How can an antibody grip a surface where aromatic rings lie among small polar side chains and positive charges, each needing a different partner? That is the problem posed by this site on the SH3b domain of the probable endopeptidase p60 from Listeria grayi. All structures and binding outcomes here are computed predictions, and none comes from an assay.

Target sequence: KVEKSVSATWLNVRHAPDANEKILTSLKGRTVVKVESSEANGWNKISFDNGKTGYVNGKYLSDAK

Starting antibody Fv: VH: EVQLVESGGGLVQPGGSLRLSCAASGFTFSDYVMNWVRQAPGKGLEWVSWINPDGSSTYYADSVKGRFTISRDNAKNSLSLQMNSLRDEDTAVYYCARIMNYGDVPAGFVWGQGTTVTVSS VL: DIQMTQSPSSVSASVGDRVTITCRASQGIDDYLAWYQQKPGKAPKFLIYAADKLQSGVPSRFSGSGSGTDFTLTISSLQPEDFATYYCLQLGSPPLTFGGGTKVEIK

The two are predicted to dock like this:
Amino acid sequence: KVEKSVSATWLNVRHAPDANEKILTSLKGRTVVKVESSEANGWNKISFDNGKTGYVNGKYLSDAK
Amino acid sequence: EVQLVESGGGLVQPGGSLRLSCAASGFTFSDYVMNWVRQAPGKGLEWVSWINPDGSSTYYADSVKGRFTISRDNAKNSLSLQMNSLRDEDTAVYYCARIMNYGDVPAGFVWGQGTTVTVSS
Amino acid sequence: DIQMTQSPSSVSASVGDRVTITCRASQGIDDYLAWYQQKPGKAPKFLIYAADKLQSGVPSRFSGSGSGTDFTLTISSLQPEDFATYYCLQLGSPPLTFGGGTKVEIK
């Protein structure tokens, strides 16, 4: 599992790996998430906030540091 | 049609308090990061605060941290800003602003028309 | 915090002139930059997002360019309704910050 951080001011988290799916929340820039899996379409399943999960566009994740 | 209507502005003495409200309609309010942005008379724009869609996280400009509290009621489609310990420099038009997204990241704001707060002795 | 340095602070111009406004970010913000127009007594009007993408309904005489730290708004042929104050906004890193504004005035 790889740790990455949100690279924009915030990033929407969705319940499924598609831009038309329901938004669950938004993460502040620099929030560190664990990437659990990556989809062929570039979306990543992430875990955050002690076990919450969701999907983000992997384009907006960068290396944690 | 997206509409954001601010209320609660007025005249207040330094050290006083005001609570601003913003009524939102024309979009699914609970899907969006909401913001307050202010503009002092004759001055530029200053971001004040934001709150994420489920209300679980809030963020403040250093100039208001500890004095202002942003909140939202998703059942009522309302955004609020509680302003305490007001100072002369808090005098401004306060805008309720919904984020506009490009993909899943911010691209800009959709603005209300503003409500005026005047802090004067 | 990312500082946005906007220049010039004002410009006097005539109808038909080409007007160029710049914003410089103190740190890289990729293309997370927006431009707004504001007339006295009105809320800001959204012009450009993602540095170079025109918002719906904005005349094609407006254009944006840049990425990273250096950004430009250009009005190719100034019209009477374009006399206003223009602001950039960075959305690449919290907290959100605006440039100081550029007032475009009648010469």

Residues are numbered sequentially along each chain, and the antibody's are marked heavy or light. Each mutant is made from the baseline, the best design up to that point, and compared with it.

Problem: What happens with glutamine in place of heavy Val33 in CDR-H1 and aspartate in place of heavy Ser57 in CDR-H2?

Solution: The mutant is predicted to bind slightly better and becomes the baseline. The starting antibody has no reliable placement on the target, whereas heavy Gln33 now rests against target Trp10 and heavy Asp57 grazes target Lys28. A negative charge near that lysine may help, but neither swap is tested alone.

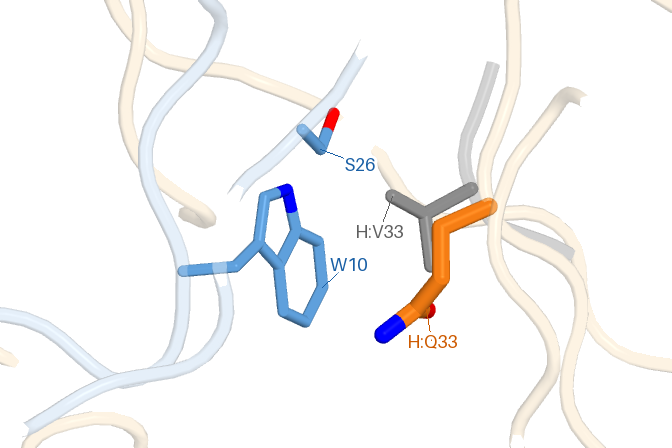
Glutamine in place of heavy Val33, with the old side chain gray, the new one orange, and target Trp10 and Ser26 blue. The close-ups each come from a single predicted structure, whose polar contacts are dashed; a bond that most other predictions lack is treated as absent in the text.

Problem: What about glutamate in place of heavy Trp50 and arginine in place of heavy Pro53, both in CDR-H2, with methionine in place of heavy Asp104 in CDR-H3?

Solution: Predicted binding is worse, so the baseline stays. There, heavy Trp50 leans on target Lys28 and heavy Pro53 brushes target Ser26. Heavy Asp104 makes a backbone hydrogen bond with target Asn12 and a salt bridge with target Arg14. Methionine cannot supply that charge, a plausible cost, though the mutant's own contacts are uncertain.

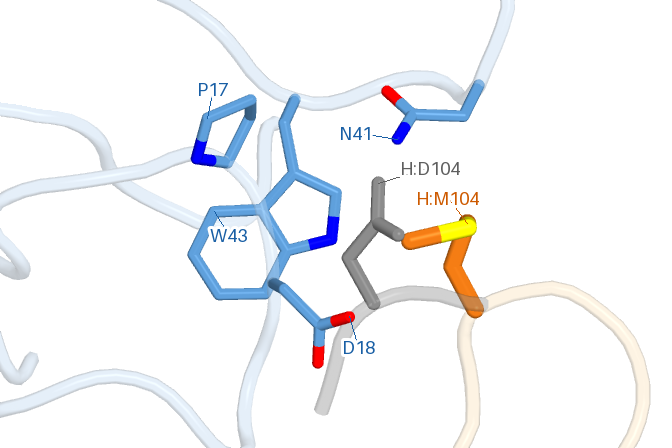
Methionine in place of heavy Asp104, with the old binder overlaid on the new pose and target Pro17, Asp18, Asn41 and Trp43 drawn.

Problem: How does the antibody fare with histidine in place of heavy Asn101, glutamate in place of heavy Asp104 and threonine in place of light Leu91?

Solution: It is predicted to bind worse, and the swaps are dropped. In the baseline, heavy Asn101 in CDR-H3 just reaches target Trp10 and Asn12, while the backbone of light Leu91 in CDR-L3 hydrogen-bonds to target Thr9. Glutamate keeps the charge at heavy 104, but its extra length may misalign it with target Arg14. With three swaps and no dependable pose, the cause stays open.

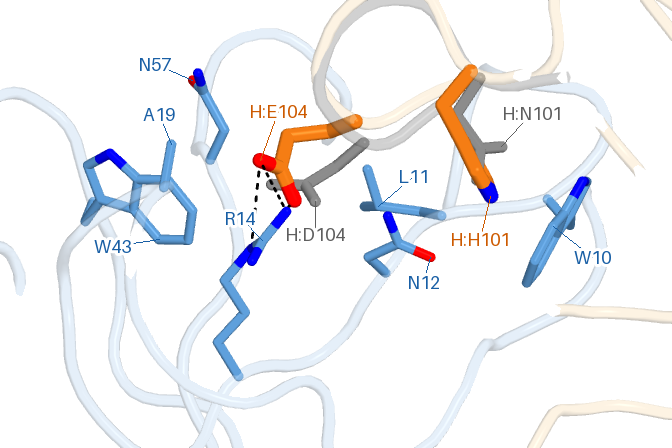
Glutamate in place of heavy Asp104 and histidine in place of heavy Asn101, with target residues including Trp10, Asn12 and Arg14.

Problem: What follows from leucine in place of heavy Gln33 and leucine in place of light Gly92?

Solution: Binding is expected to be worse, and the baseline holds. Heavy Gln33 lies against target Trp10, and the backbone of light Gly92 hydrogen-bonds to target Thr9. The leucines remove a polar amide at one position and add bulk at the other, but the model cannot place this mutant firmly enough to show which matters.

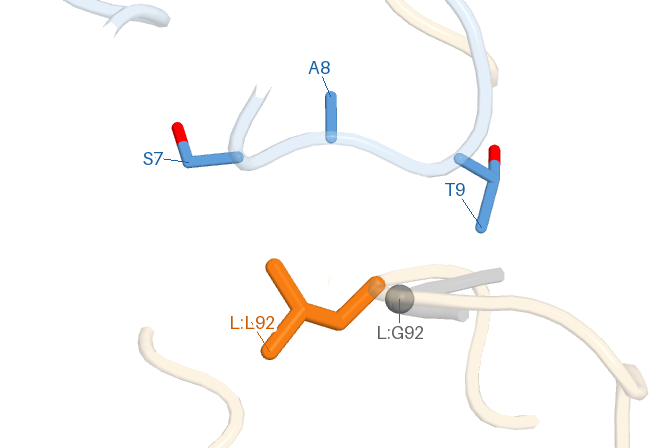
Leucine in place of light Gly92, with target Ser7, Ala8 and Thr9.

Problem: What comes of glutamate in place of heavy Trp50, lysine in place of heavy Val105 and tyrosine in place of light Leu96?

Solution: This mutant is predicted to bind worse, lacks a settled pose and is set aside. In the baseline, heavy Trp50 touches target Lys28, heavy Val105 nestles against target Ala8 and Tyr60, and light Leu96 meets target Thr9. Lysine may suit the largely nonpolar alanine and tyrosine patch poorly, although the other swaps could share the blame.

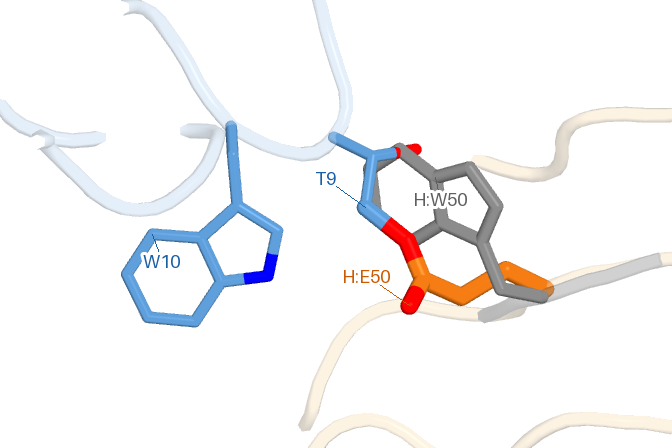
Glutamate in place of heavy Trp50, with the old binder overlaid on the new pose and target Thr9 and Trp10 drawn.

Problem: What is the effect of leucine in place of heavy Ile99 in CDR-H3 and phenylalanine in place of light Leu96 in CDR-L3?

Solution: The prediction is for worse binding, and neither swap is kept. Heavy Ile99 sits against target Trp10, and light Leu96 against target Thr9. Both replacements remain hydrophobic, which suggests a problem of shape or size, though no trustworthy pose confirms it.

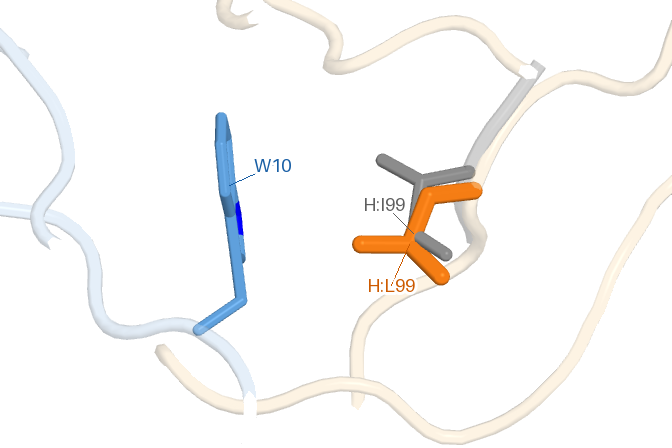
Leucine in place of heavy Ile99, with target Trp10.

Problem: And phenylalanine in place of heavy Ile99, with tyrosine in place of light Pro94?

Solution: The mutant is predicted to bind worse, leaving the baseline unchanged. Heavy Ile99 contacts target Trp10, and light Pro94 fits against target Thr9 and Gly29. Two new aromatic rings may crowd this region, but where the mutant sits is unclear.

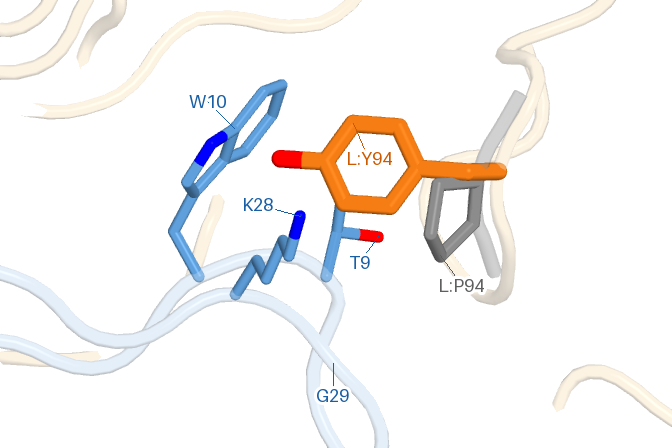
Tyrosine in place of light Pro94, with target Thr9, Trp10, Lys28 and Gly29.

Problem: What happens with tryptophan in place of both heavy Asp57 and light Tyr32?

Solution: Predicted binding is about the same, and the baseline is retained. Heavy Asp57 only skims target Lys28, while light Tyr32 in CDR-L1 rests on target Ala8. The mutant has no reliable pose, so contacts do not explain the tie.

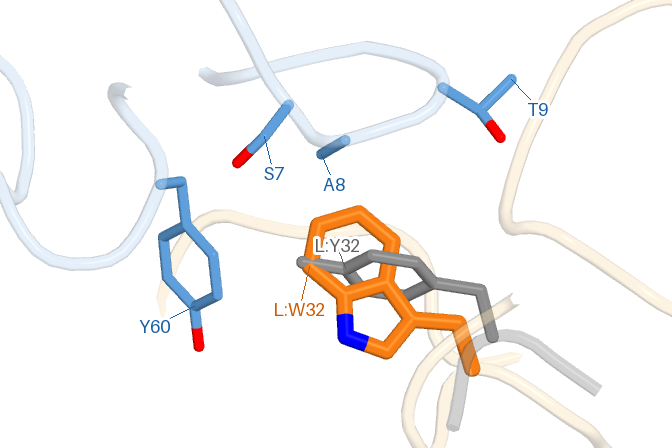
Tryptophan in place of light Tyr32, with target Ser7, Ala8, Thr9 and Tyr60.

Problem: What does alanine in place of heavy Ile99 do on its own?

Solution: The mutant is predicted to bind better and becomes the baseline. Alanine still touches target Trp10. Elsewhere, heavy Asn101 gains a hydrogen bond to that tryptophan, and heavy Tyr59 and light Pro94 come to rest against target Lys28. The smaller side chain probably lets the loops settle around the indole ring. That reading fits the leucine and phenylalanine mutants, although each carries a second swap.

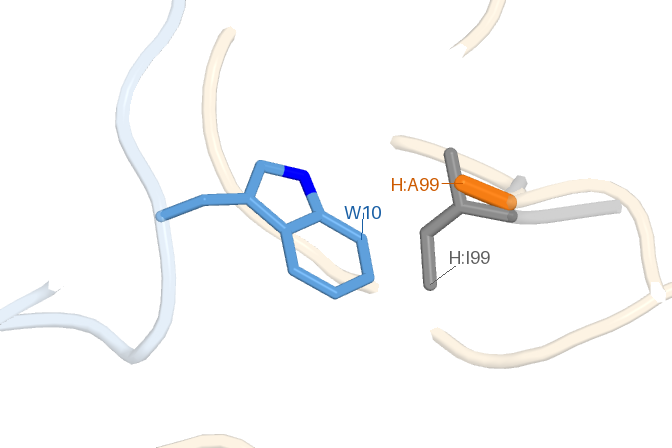
Alanine in place of heavy Ile99, with target Trp10.

Problem: What about serine in place of heavy Trp50, isoleucine in place of heavy Val105 and threonine in place of light Gly92?

Solution: Predicted binding is far better, and all three swaps enter the baseline. Where heavy Trp50 presses on target Thr9, Trp10 and Lys28, serine touches Trp10 and hydrogen-bonds to it. Heavy Ile105 keeps the contacts with target Ala8 and Tyr60 and adds target Leu11. Light Thr92 still bonds to target Thr9 through its backbone, though glycine's backbone-to-backbone bond is gone.

The neighbours shift too. Heavy Asp31 meets target Ile23, heavy Gln33 hydrogen-bonds to target Asn12, and heavy Asn52 reaches target Trp10. Meanwhile, Trp10 loses its contact with heavy Ala99 and its bond to heavy Asn101, and light Tyr32 leaves target Ala8. Trading a bulky ring for a hydroxyl may allow a closer fit, but this mutant cannot apportion the credit.

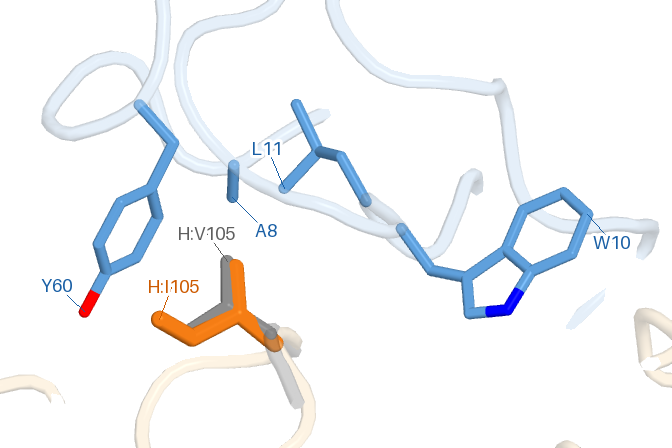
Isoleucine in place of heavy Val105, with target Ala8, Trp10, Leu11 and Tyr60.

Problem: How does the antibody respond to phenylalanine in place of heavy Asp31 and leucine in place of heavy Tyr59?

Solution: It is predicted to bind far worse, with no clear pose, and both swaps are discarded. Heavy Asp31 touches target Ile23. Heavy Tyr59 lies against target Thr9, Trp10 and Lys28 while hydrogen-bonding to the backbone of target Thr9 and Gly29. Leucine has neither ring nor hydroxyl, a likely loss, though the phenylalanine may also contribute.

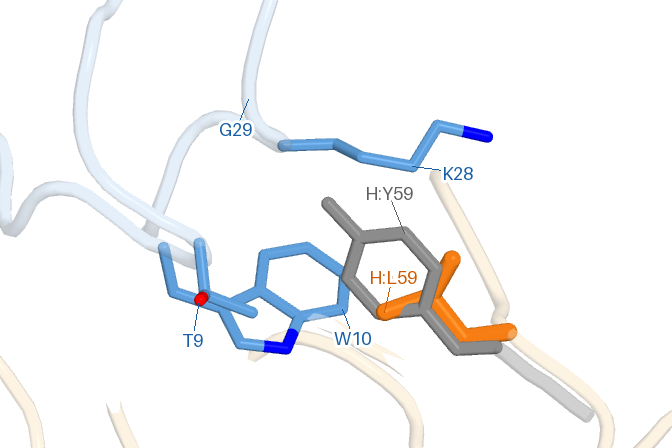
Leucine in place of heavy Tyr59, with target Thr9, Trp10, Lys28 and Gly29.

Problem: What does threonine in place of heavy Asp104 do alone?

Solution: The prediction is for far worse binding, so aspartate stays. It contacts and hydrogen-bonds to target Asn12 and pairs its charge with target Arg14. Neutral threonine cannot form that salt bridge, which probably explains the drop, although the mutant's placement is unreliable.

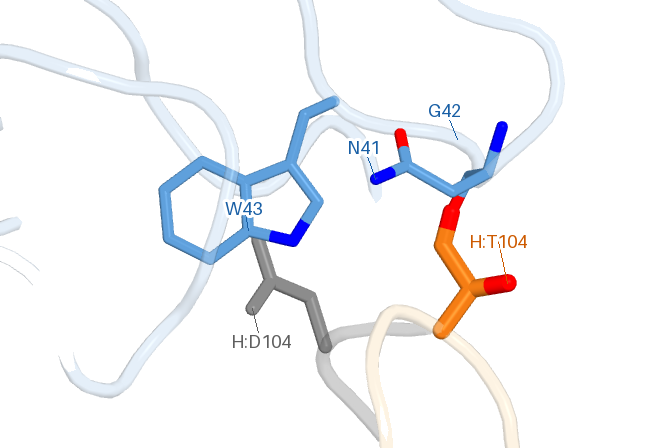
Threonine in place of heavy Asp104, with the old binder overlaid on the new pose and target Asn41, Gly42 and Trp43 drawn.

Problem: What follows from valine in place of heavy Ile105, restoring the starting residue?

Solution: Predicted binding is essentially unchanged, and the baseline keeps isoleucine. Valine reaches the same target Ala8, Leu11 and Tyr60, and the backbone of heavy Gly103 gains a hydrogen bond to target Asn57. The earlier large gain therefore seems to come from heavy Ser50, light Thr92 or both.

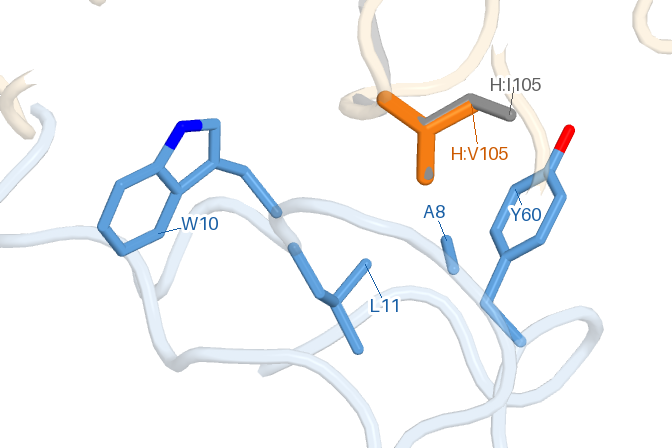
Valine in place of heavy Ile105, with target Ala8, Trp10, Leu11 and Tyr60.

Problem: What comes of leucine in place of heavy Thr58 and threonine in place of light Pro94?

Solution: The mutant is predicted to bind far worse, cannot be placed with confidence and is not kept. In the baseline, heavy Thr58 hydrogen-bonds through its backbone to target Lys28, and light Pro94 merely brushes target Thr9. These modest contacts do not explain so large a fall; altered loop shape is one possibility.

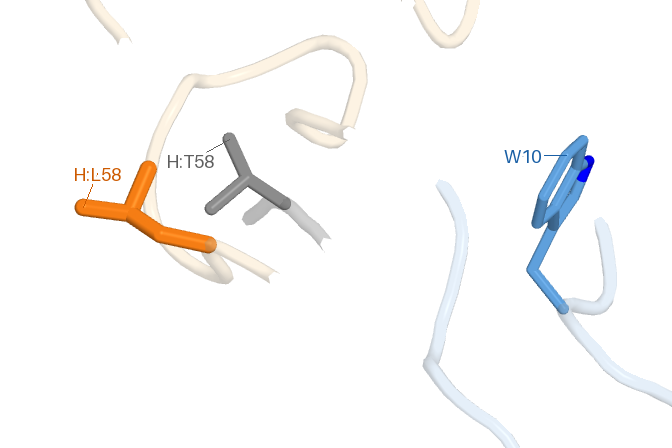
Leucine in place of heavy Thr58, with target Trp10.

The best design overall carries heavy Gln33, Ser50, Asp57, Ala99 and Ile105 with light Thr92. It is predicted to bind far better than the start, through a confidently modelled interface.

Its sequence: VH: EVQLVESGGGLVQPGGSLRLSCAASGFTFSDYQMNWVRQAPGKGLEWVSSINPDGSDTYYADSVKGRFTISRDNAKNSLSLQMNSLRDEDTAVYYCARAMNYGDIPAGFVWGQGTTVTVSS VL: DIQMTQSPSSVSASVGDRVTITCRASQGIDDYLAWYQQKPGKAPKFLIYAADKLQSGVPSRFSGSGSGTDFTLTISSLQPEDFATYYCLQLTSPPLTFGGGTKVEIK

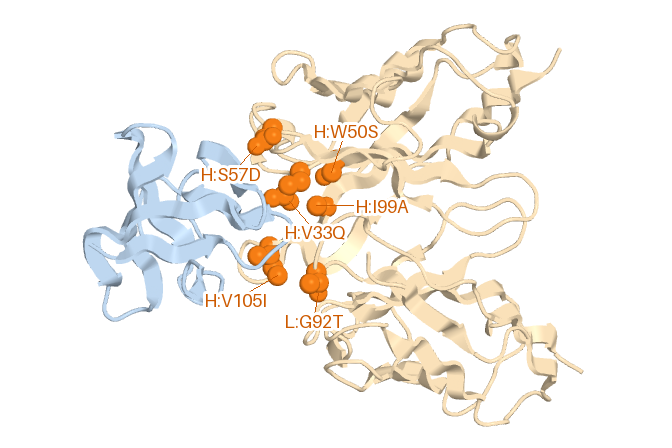
The whole final complex, with the target pale blue, the antibody pale orange and side chains that differ from the start as orange spheres.

What does this target want from a binder? The predictions favor room and polar partners around target Trp10: small side chains at heavy 99 and probably heavy 50, with glutamine at heavy 33. They favor aspartate at heavy 104 for target Asn12 and Arg14, tyrosine at heavy 59 for both packing and hydrogen bonds, and either valine or isoleucine at heavy 105 for target Ala8, Leu11 and Tyr60. In the final model, heavy Asp57 forms a salt bridge with target Lys28, polar CDR-H2 residues hydrogen-bond to target Thr25, and the backbone of light 91 to 93 holds target Thr9.

The clearest thing to avoid is losing the aspartate at heavy 104. On the weaker evidence of combined swaps, the predictions also disfavor an aromatic ring at heavy 99 or light 96, glutamate at heavy 50, lysine at heavy 105, and replacing heavy Tyr59 or light Pro94.